# Substitutions in a minibinder against Flavobacterium VirB7

The binder covers a surface of β-strands and adjoining loops on the type IV secretion system putative lipoprotein VirB7 from Flavobacterium. Aliphatic and aromatic side chains lie there among charged and polar ones. The binder, 65 residues long, meets them mainly with its second and fourth helices.

Target sequence: MKKSILLFLLTVVLASCSQKADPSKLPLINGYWQISKVTDEDGNKKEYPINEVYDYFDIKNNSGFHKKVQWQPDGTFLVNDLQEEVKVMVTADEIRLDFSSTYGKHSENLTSLSADEMVLVSKDQLRFVYKKVDVKPK

Starting binder sequence: GIDYSNPDDLLKVDQENPEQYRRLVSVLFQNQELRDKFAEKFKKKYKGDKDADLALILLIRIVVQ

Backbone model:
């Protein structure tokens, strides 16, 4: 009885704390995104204008890459030689993305992921809100 | 006007202006040398300014990270 109540309370606490995305939805990370807003730990916000530079993620088996791409009116993308390697660590408490490139390394926690929104949180508690970009020809 | 090929002129960009921001992001995406010079000059101009440091970190995140 007591152990069953403790397990129930622990489950309720984990379910009520939305600091971690659902790992089974991780494939939704793939595709094109754009940062729309950044919030600091004090709740100060900065919103970003729409522009043609997108974040592209291609992650399979907890490993892959991220790169900036620039959408063109003819429906193609410009790319440059910048690319970040991405590795994913999944635990009971977090989904962490580890990025590395020529600019260095950084890590963020994936705290929310749906078909239209993704949230990454840095070690400095900067909360990056991405919106899904529906890339269509023409 | 702003000469977006000149890293000193890029310091004049009002990043809260949507058209100027869009053009800044575009040129920094396309030109690594311009990006590196802009970051160096911005950091030098606003040395010790924590708000400017954060603004630069965020702009770099938008363009390359």

All structures and binding effects described here come from computation, and none is an experimental finding. Each mutant makes two substitutions in the best design so far, initially the starting binder, and is compared with that design.

1. Predicted affinity for the target after F29E+I62E is greatly reduced. In the starting binder, Phe29 on helix 2 rests against target Val53, Lys68, Val69, Gln70, Leu78, Val79 and Asn80, while Ile62 on helix 4 meets target Ile35 and Tyr48. The mutant has no reliable bound structure. Burying carboxylates against these largely nonpolar patches is probably costly, though the two effects cannot be separated.

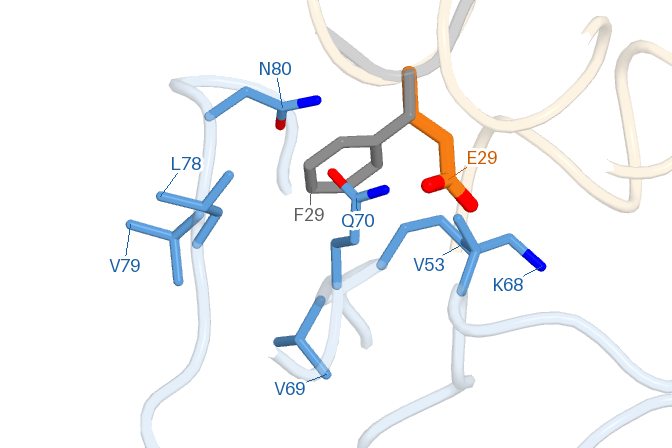
F29E overlaid on the earlier design's pose, with the old side chain gray, the new one orange, and target residues including Val53, Lys68 and Leu78 blue. These views use one predicted model apiece and draw its polar contacts as dashes; the text goes by what most predictions agree on, which may be fewer bonds.

2. Computed affinity after F29M+Q30A stands far below that of the best design so far. Binder Gln30 originally hydrogen-bonds to target Gln70, which an alanine side chain cannot do. Methionine keeps position 29 hydrophobic but replaces a rigid, flat ring with a flexible chain. Either loss could matter, and the mutant's placement is too uncertain to show new contacts.

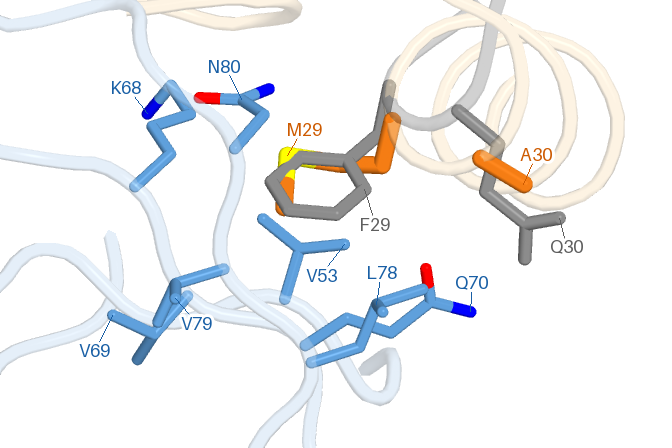
F29M+Q30A with target residues including Val53, Gln70 and Leu78.

3. F29M+R61P is predicted to strongly disfavor complex formation. Binder Arg61, on helix 4, forms a salt bridge with target Glu108, lies against Phe128, and hydrogen-bonds to Tyr130 and, through its backbone, to Lys68. Proline removes the charge and tends to distort helices. With the ring of binder Phe29 also gone, no dependable complex emerges.

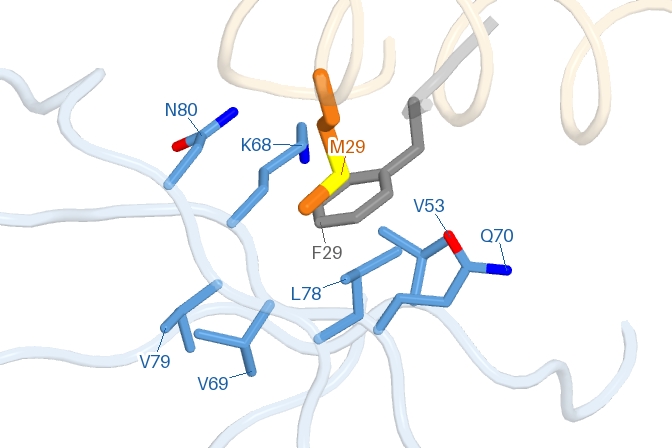
F29M beside target Val53, Lys68 to Gln70, and Leu78 to Asn80.

4. For the F29I+V63Y mutant, the modelled interface binds far worse. Binder Ile29 only grazes target Leu82, while binder Tyr63, replacing a valine that brushed target Lys68, settles against Val53. Binder Ser26 and Gln30 lose their hydrogen bonds to target Gln70, and binder Tyr21 leaves target Pro49. Such scattered losses suggest that the whole binder has shifted.

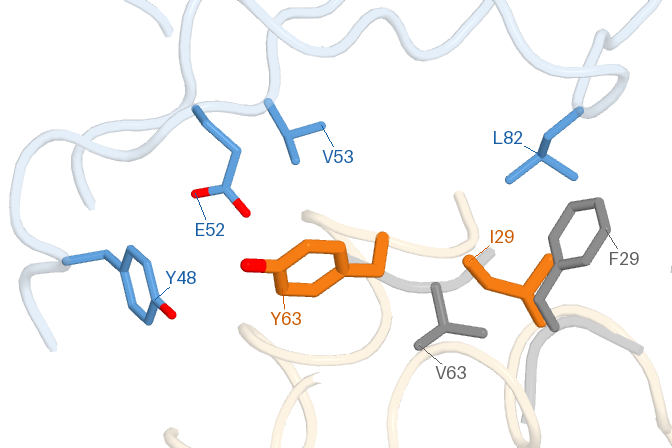
F29I+V63Y, with the old binder overlaid on the new pose, near target Tyr48, Glu52, Val53 and Leu82.

5. The F29W+V64P mutant is expected to bind much less avidly than the best design so far. Binder Val64, in the terminal loop, originally contacts target Leu82, and proline would restrict the backbone there. Tryptophan keeps position 29 aromatic but may be too bulky for the space phenylalanine fills. Without a trustworthy model of this complex, both explanations remain inferences.

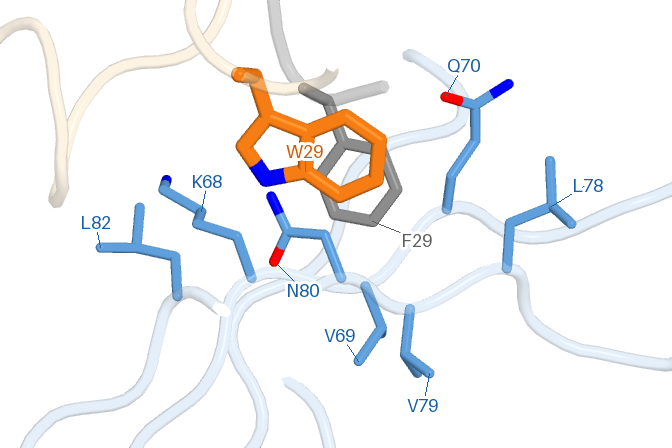
F29W with target residues including Lys68, Gln70, Leu78 and Leu82.

6. Against the target, Y21A+Q65K is predicted to perform far worse than the best design so far. Binder Tyr21, on helix 2, lies against target Tyr48 and Pro49, whereas the binder's terminal Gln65 makes only glancing contacts, including with target His66 and Lys68. Losing the ring is a plausible cause, but a lysine near target Lys68 could also be repelled. The mutant cannot be placed reliably.

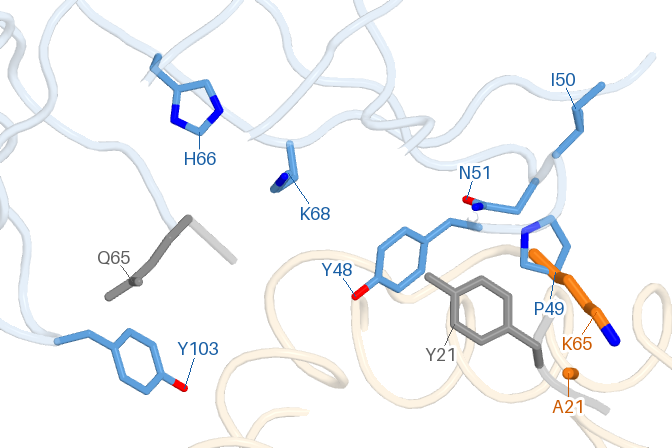
Y21A+Q65K overlaid on the earlier design's pose, with target residues including Tyr48, Pro49, His66 and Lys68.

7. Predicted affinity after D36E+L58E is essentially unchanged. Binder Leu58, on helix 4, contacts target Val38, Tyr48 and Phe128; glutamate keeps Tyr48 and forms a salt bridge with target Lys46. On helix 3, binder Glu36 skims target Tyr103, where aspartate had no steady partner. Other contacts come and go, including a new hydrogen bond from binder Gln32 to that tyrosine. Polar gains may offset lost packing, and the pair is not kept.

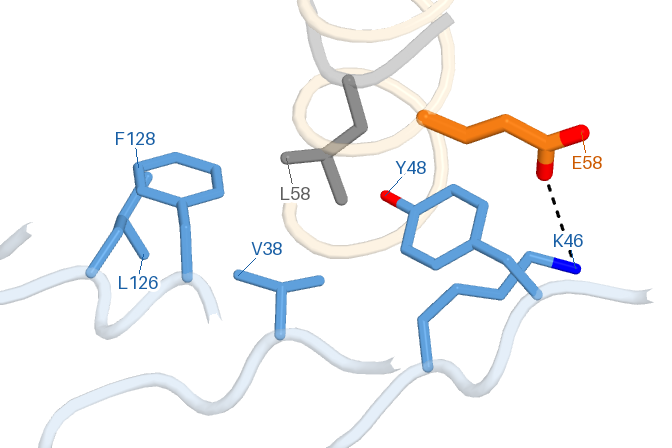
L58E with target Val38, Lys46, Tyr48, Leu126 and Phe128.

8. Computed affinity after V25L+V63E stands below that of the best design so far. On helix 2, binder Leu25 meets target Asn51 and Val53 as valine did, and binder Glu63 only brushes target Lys105 and His106. Despite some gains elsewhere, binder Phe29, Leu58 and Arg61 lose contact with target Val53, Val38 and Phe128, respectively. The larger leucine may nudge the helices out of place, although the new charge could also contribute.

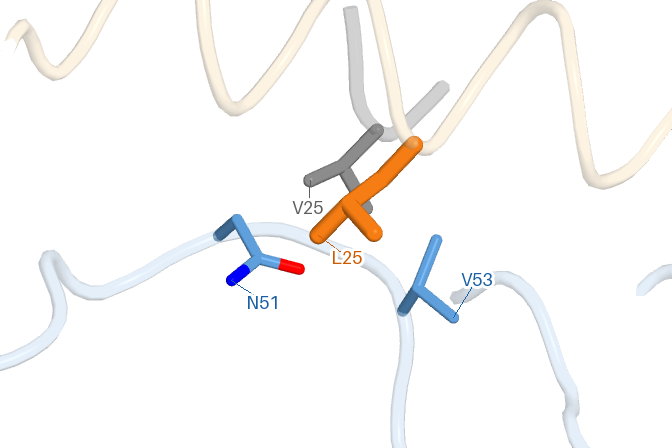
V25L with target Asn51 and Val53.

9. P18R+F29W is expected to weigh heavily against complex formation. Binder Pro18, early in helix 2, makes a compact nonpolar contact with target Pro49 that a long, charged arginine may not reproduce. Tryptophan again enlarges the ring at binder position 29. No credible bound arrangement is found, so neither substitution can be singled out.

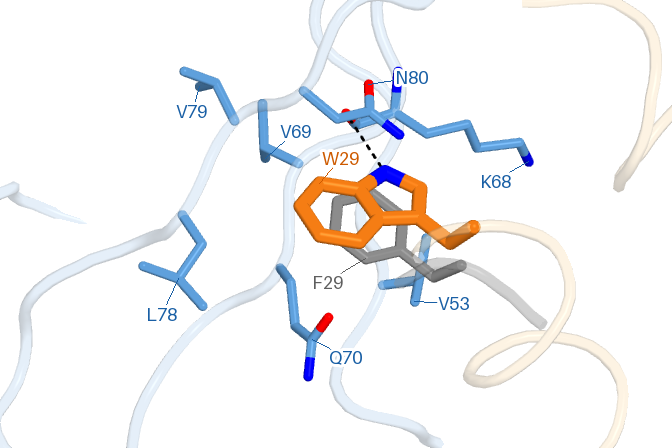
F29W among target residues including Val53, Val69, Leu78 and Asn80.

10. For the R61K+V64L mutant, the modelled interface binds about as well as before. Binder Lys61 preserves the salt bridge to target Glu108 and the contacts with Phe128 and Lys68, losing the Tyr130 hydrogen bond but reaching Ile35. Binder Leu64 still meets target Leu82. A positive charge on a long aliphatic stem appears to cover much of arginine's role, but neither substitution is carried forward.

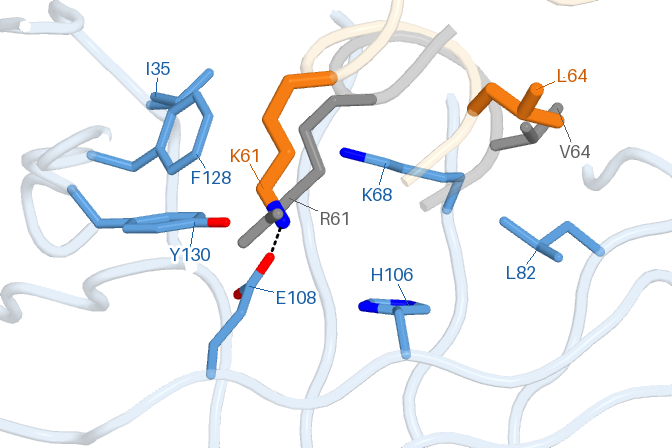
R61K+V64L with target residues including Ile35, Leu82, Glu108 and Phe128.

11. The Y21V+L58F mutant is predicted to bind about as avidly as the best design so far. Binder Val21 retains target Tyr48 but loses Pro49. Binder Phe58 gives up target Phe128 and spreads across Ile35 to Val38 and Lys46 to Tyr48, while binder Gln15 and Leu59 also pick up target Tyr48. Broader packing at 58 may balance a loss at 21. The starting binder stays in place.

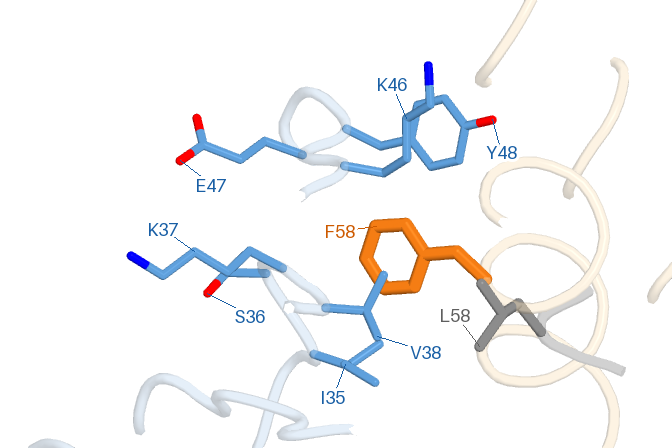
L58F with target Ile35 to Val38 and Lys46 to Tyr48.

12. Against the target, F29Q+R61W performs far worse in the predictions than the best design so far. Glutamine offers a polar amide to the target valines and leucine that surrounded binder Phe29. Tryptophan at binder position 61 adds bulk and cannot form the salt bridge with target Glu108. Both are plausible liabilities, though the modelled complex is too uncertain to inspect.

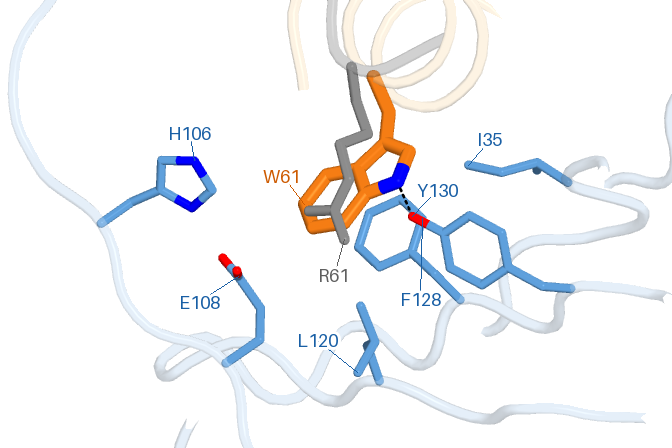
R61W with target residues including Glu108, Leu120, Phe128 and Tyr130.

13. Predicted affinity after F29N+R61I is sharply reduced. Asparagine is small and polar, probably a poor substitute for binder Phe29 against target Val53 and Leu78. Isoleucine has neither the reach nor the charge that binder Arg61 brings to target Glu108. Once more, no well-defined binding position results.

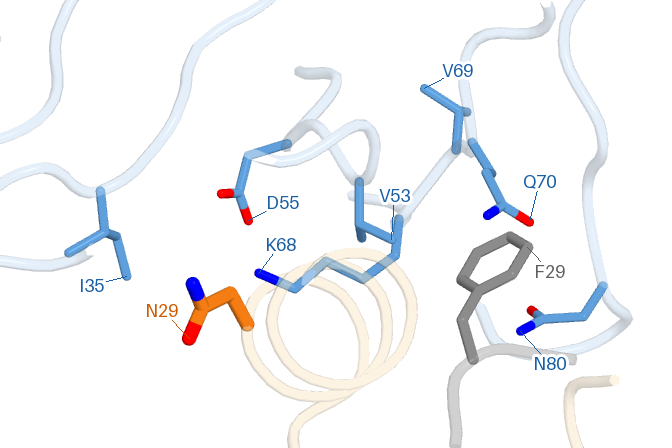
F29N overlaid on the earlier design's pose, with target residues including Val53, Asp55, Lys68 and Asn80.

14. Computed affinity after S26A+V63I falls below that of the best design so far. Binder Ser26, on helix 2, hydrogen-bonds to target Gln70, which alanine scarcely reaches. Binder Ile63 remains peripheral, in light contact with target Lys68 and Leu82. The missing hydroxyl is the simplest explanation, but a cost from the larger residue at 63 cannot be excluded.

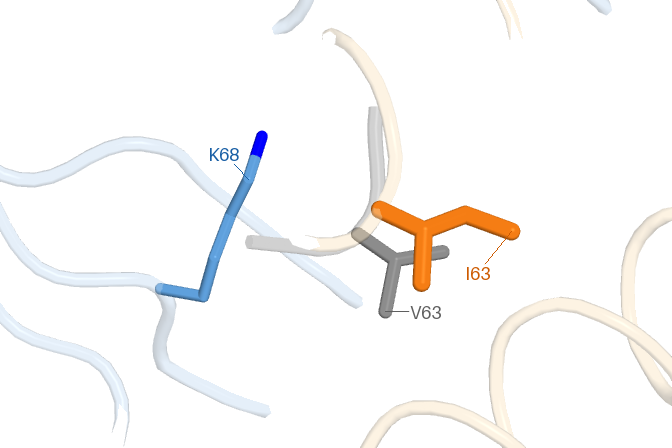
V63I beside target Lys68.

15. D36E+L58Y is predicted to favor complex formation. Binder Tyr58 keeps leucine's contacts with target Val38 and Tyr48, trades Phe128 for Lys46 and Leu126, and adds a backbone hydrogen bond to Tyr48. Binder Glu16 gains a salt bridge with target Lys46. Position 36 has no steady contact before or after, and D36E brought no gain alongside L58E, so the broad tyrosine ring is the likelier contributor. Both substitutions are carried forward into the new best design so far.

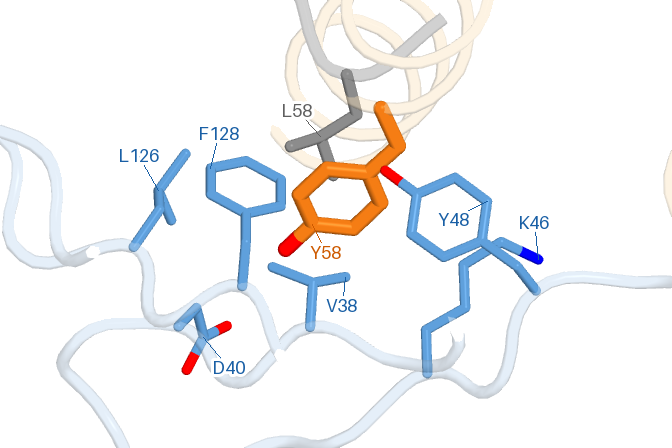
L58Y with target residues including Val38, Lys46, Tyr48 and Leu126.

16. For the Q15F+I62V mutant, the modelled interface binds better. In a binder loop, Gln15 hardly reached target Pro49, whereas Phe15 rests on target Tyr48. The smaller binder Val62 meets target Ile35 in place of Tyr48 and Val53, keeping its backbone hydrogen bond to Lys68. Binder Glu16, Pro18 and Tyr21 gain packing on target Tyr48 or Pro49, although the Glu16 salt bridge goes, as do binder Tyr58's backbone hydrogen bond and its contact with target Leu126. Closer coverage of the target loop may outweigh those losses. Both substitutions are kept, and their separate contributions are unknown.

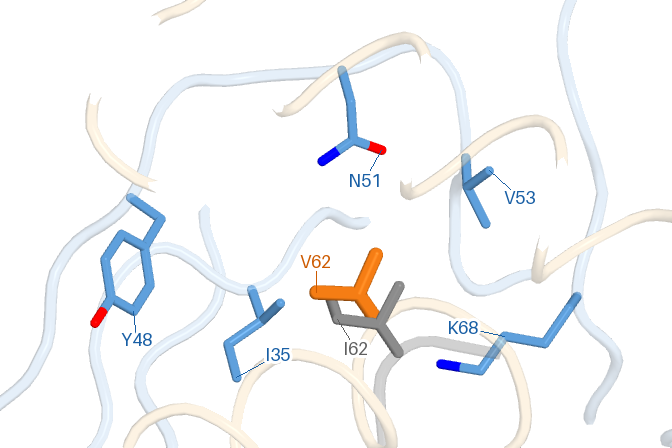
I62V with target Ile35, Tyr48, Asn51, Val53 and Lys68.

17. The F29I+Y58Q mutant is expected to bind far less avidly than the best design so far. In that design, binder Tyr58 covers target Ile35 to Val38, Lys46 and Tyr48, and hydrogen-bonds to the backbone of Ile35. Binder Phe29 still fills its original site. The mutant strips a ring from each contacting helix, which may explain why it has no convincing position on the target.

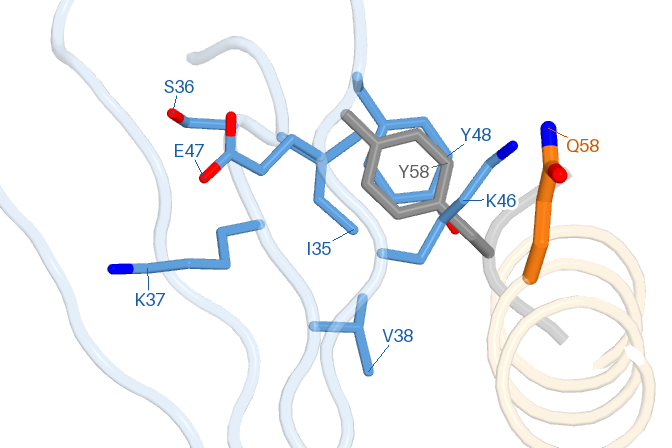
Y58Q with target Ile35 to Val38 and Lys46 to Tyr48.

18. Against the target, I57K+V63A is predicted to perform worse than the best design so far. Binder Ile57, on helix 4, lies against target Leu126 and Phe128; lysine keeps Leu126 and forms a salt bridge with Asp124, but loses Phe128. Binder Val63 by now makes a backbone hydrogen bond to target Asn80, which Ala63 lacks, and the one from binder Gln65 to target Lys68 also disappears. The new charge pair and other added contacts apparently do not repay these losses.

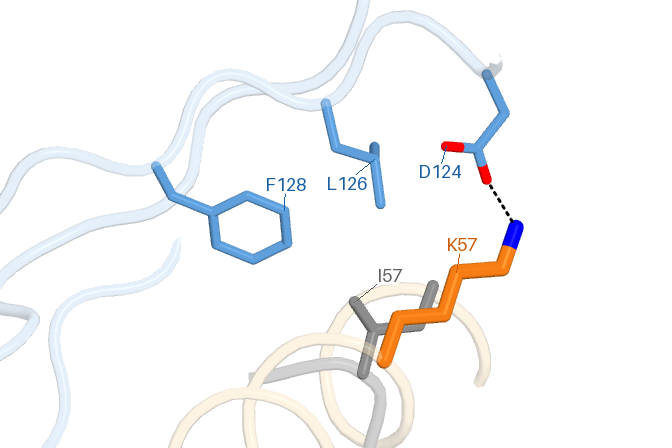
I57K with target Asp124, Leu126 and Phe128.

The overall best design is mutant 16, which carries Q15F+D36E+L58Y+I62V. It is predicted to bind far better than the starting binder, and its interface is modelled with confidence.

Final binder sequence: GIDYSNPDDLLKVDFENPEQYRRLVSVLFQNQELREKFAEKFKKKYKGDKDADLALIYLIRVVVQ

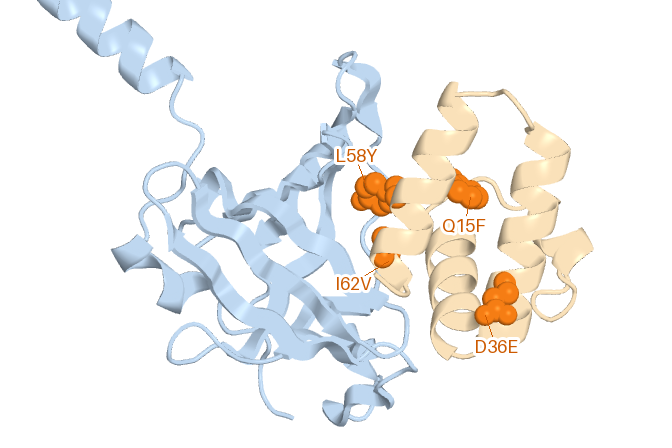
The whole final complex, with the target pale blue, the binder pale orange, and the side chains of Q15F+D36E+L58Y+I62V as orange spheres.

For this target, the predictions favor an aromatic side chain on each main contacting helix. On helix 2, binder Phe29 fills the site around target Val53, Val69 and Leu78. Every mutant replacing it fares far worse, whether the replacement is charged, polar, aliphatic or a larger ring, although each also carries a second substitution. On helix 4, position 58 is more permissive: glutamate and phenylalanine appear in mutants that hold level, and tyrosine, which offers both a broad ring and a hydroxyl, appears in one that improves.

Around these, the predictions favor enclosing target Tyr48 and Pro49 with ring-bearing residues such as binder Phe15, Pro18 and Tyr21. They also favor hydrogen-bonding side chains at binder positions 26 and 30 for target Gln70, a long positive side chain at 61 for target Glu108, and compact hydrophobic residues at 25, 57 and 62.

The changes to avoid, as far as paired substitutions can show, are replacing binder Phe29, removing the charge at 61, trimming 21, 26 or 30 to alanine, and placing a charge at 57 or 62. Binder Val63 is also best left alone, since every mutant that alters it is predicted to bind less well.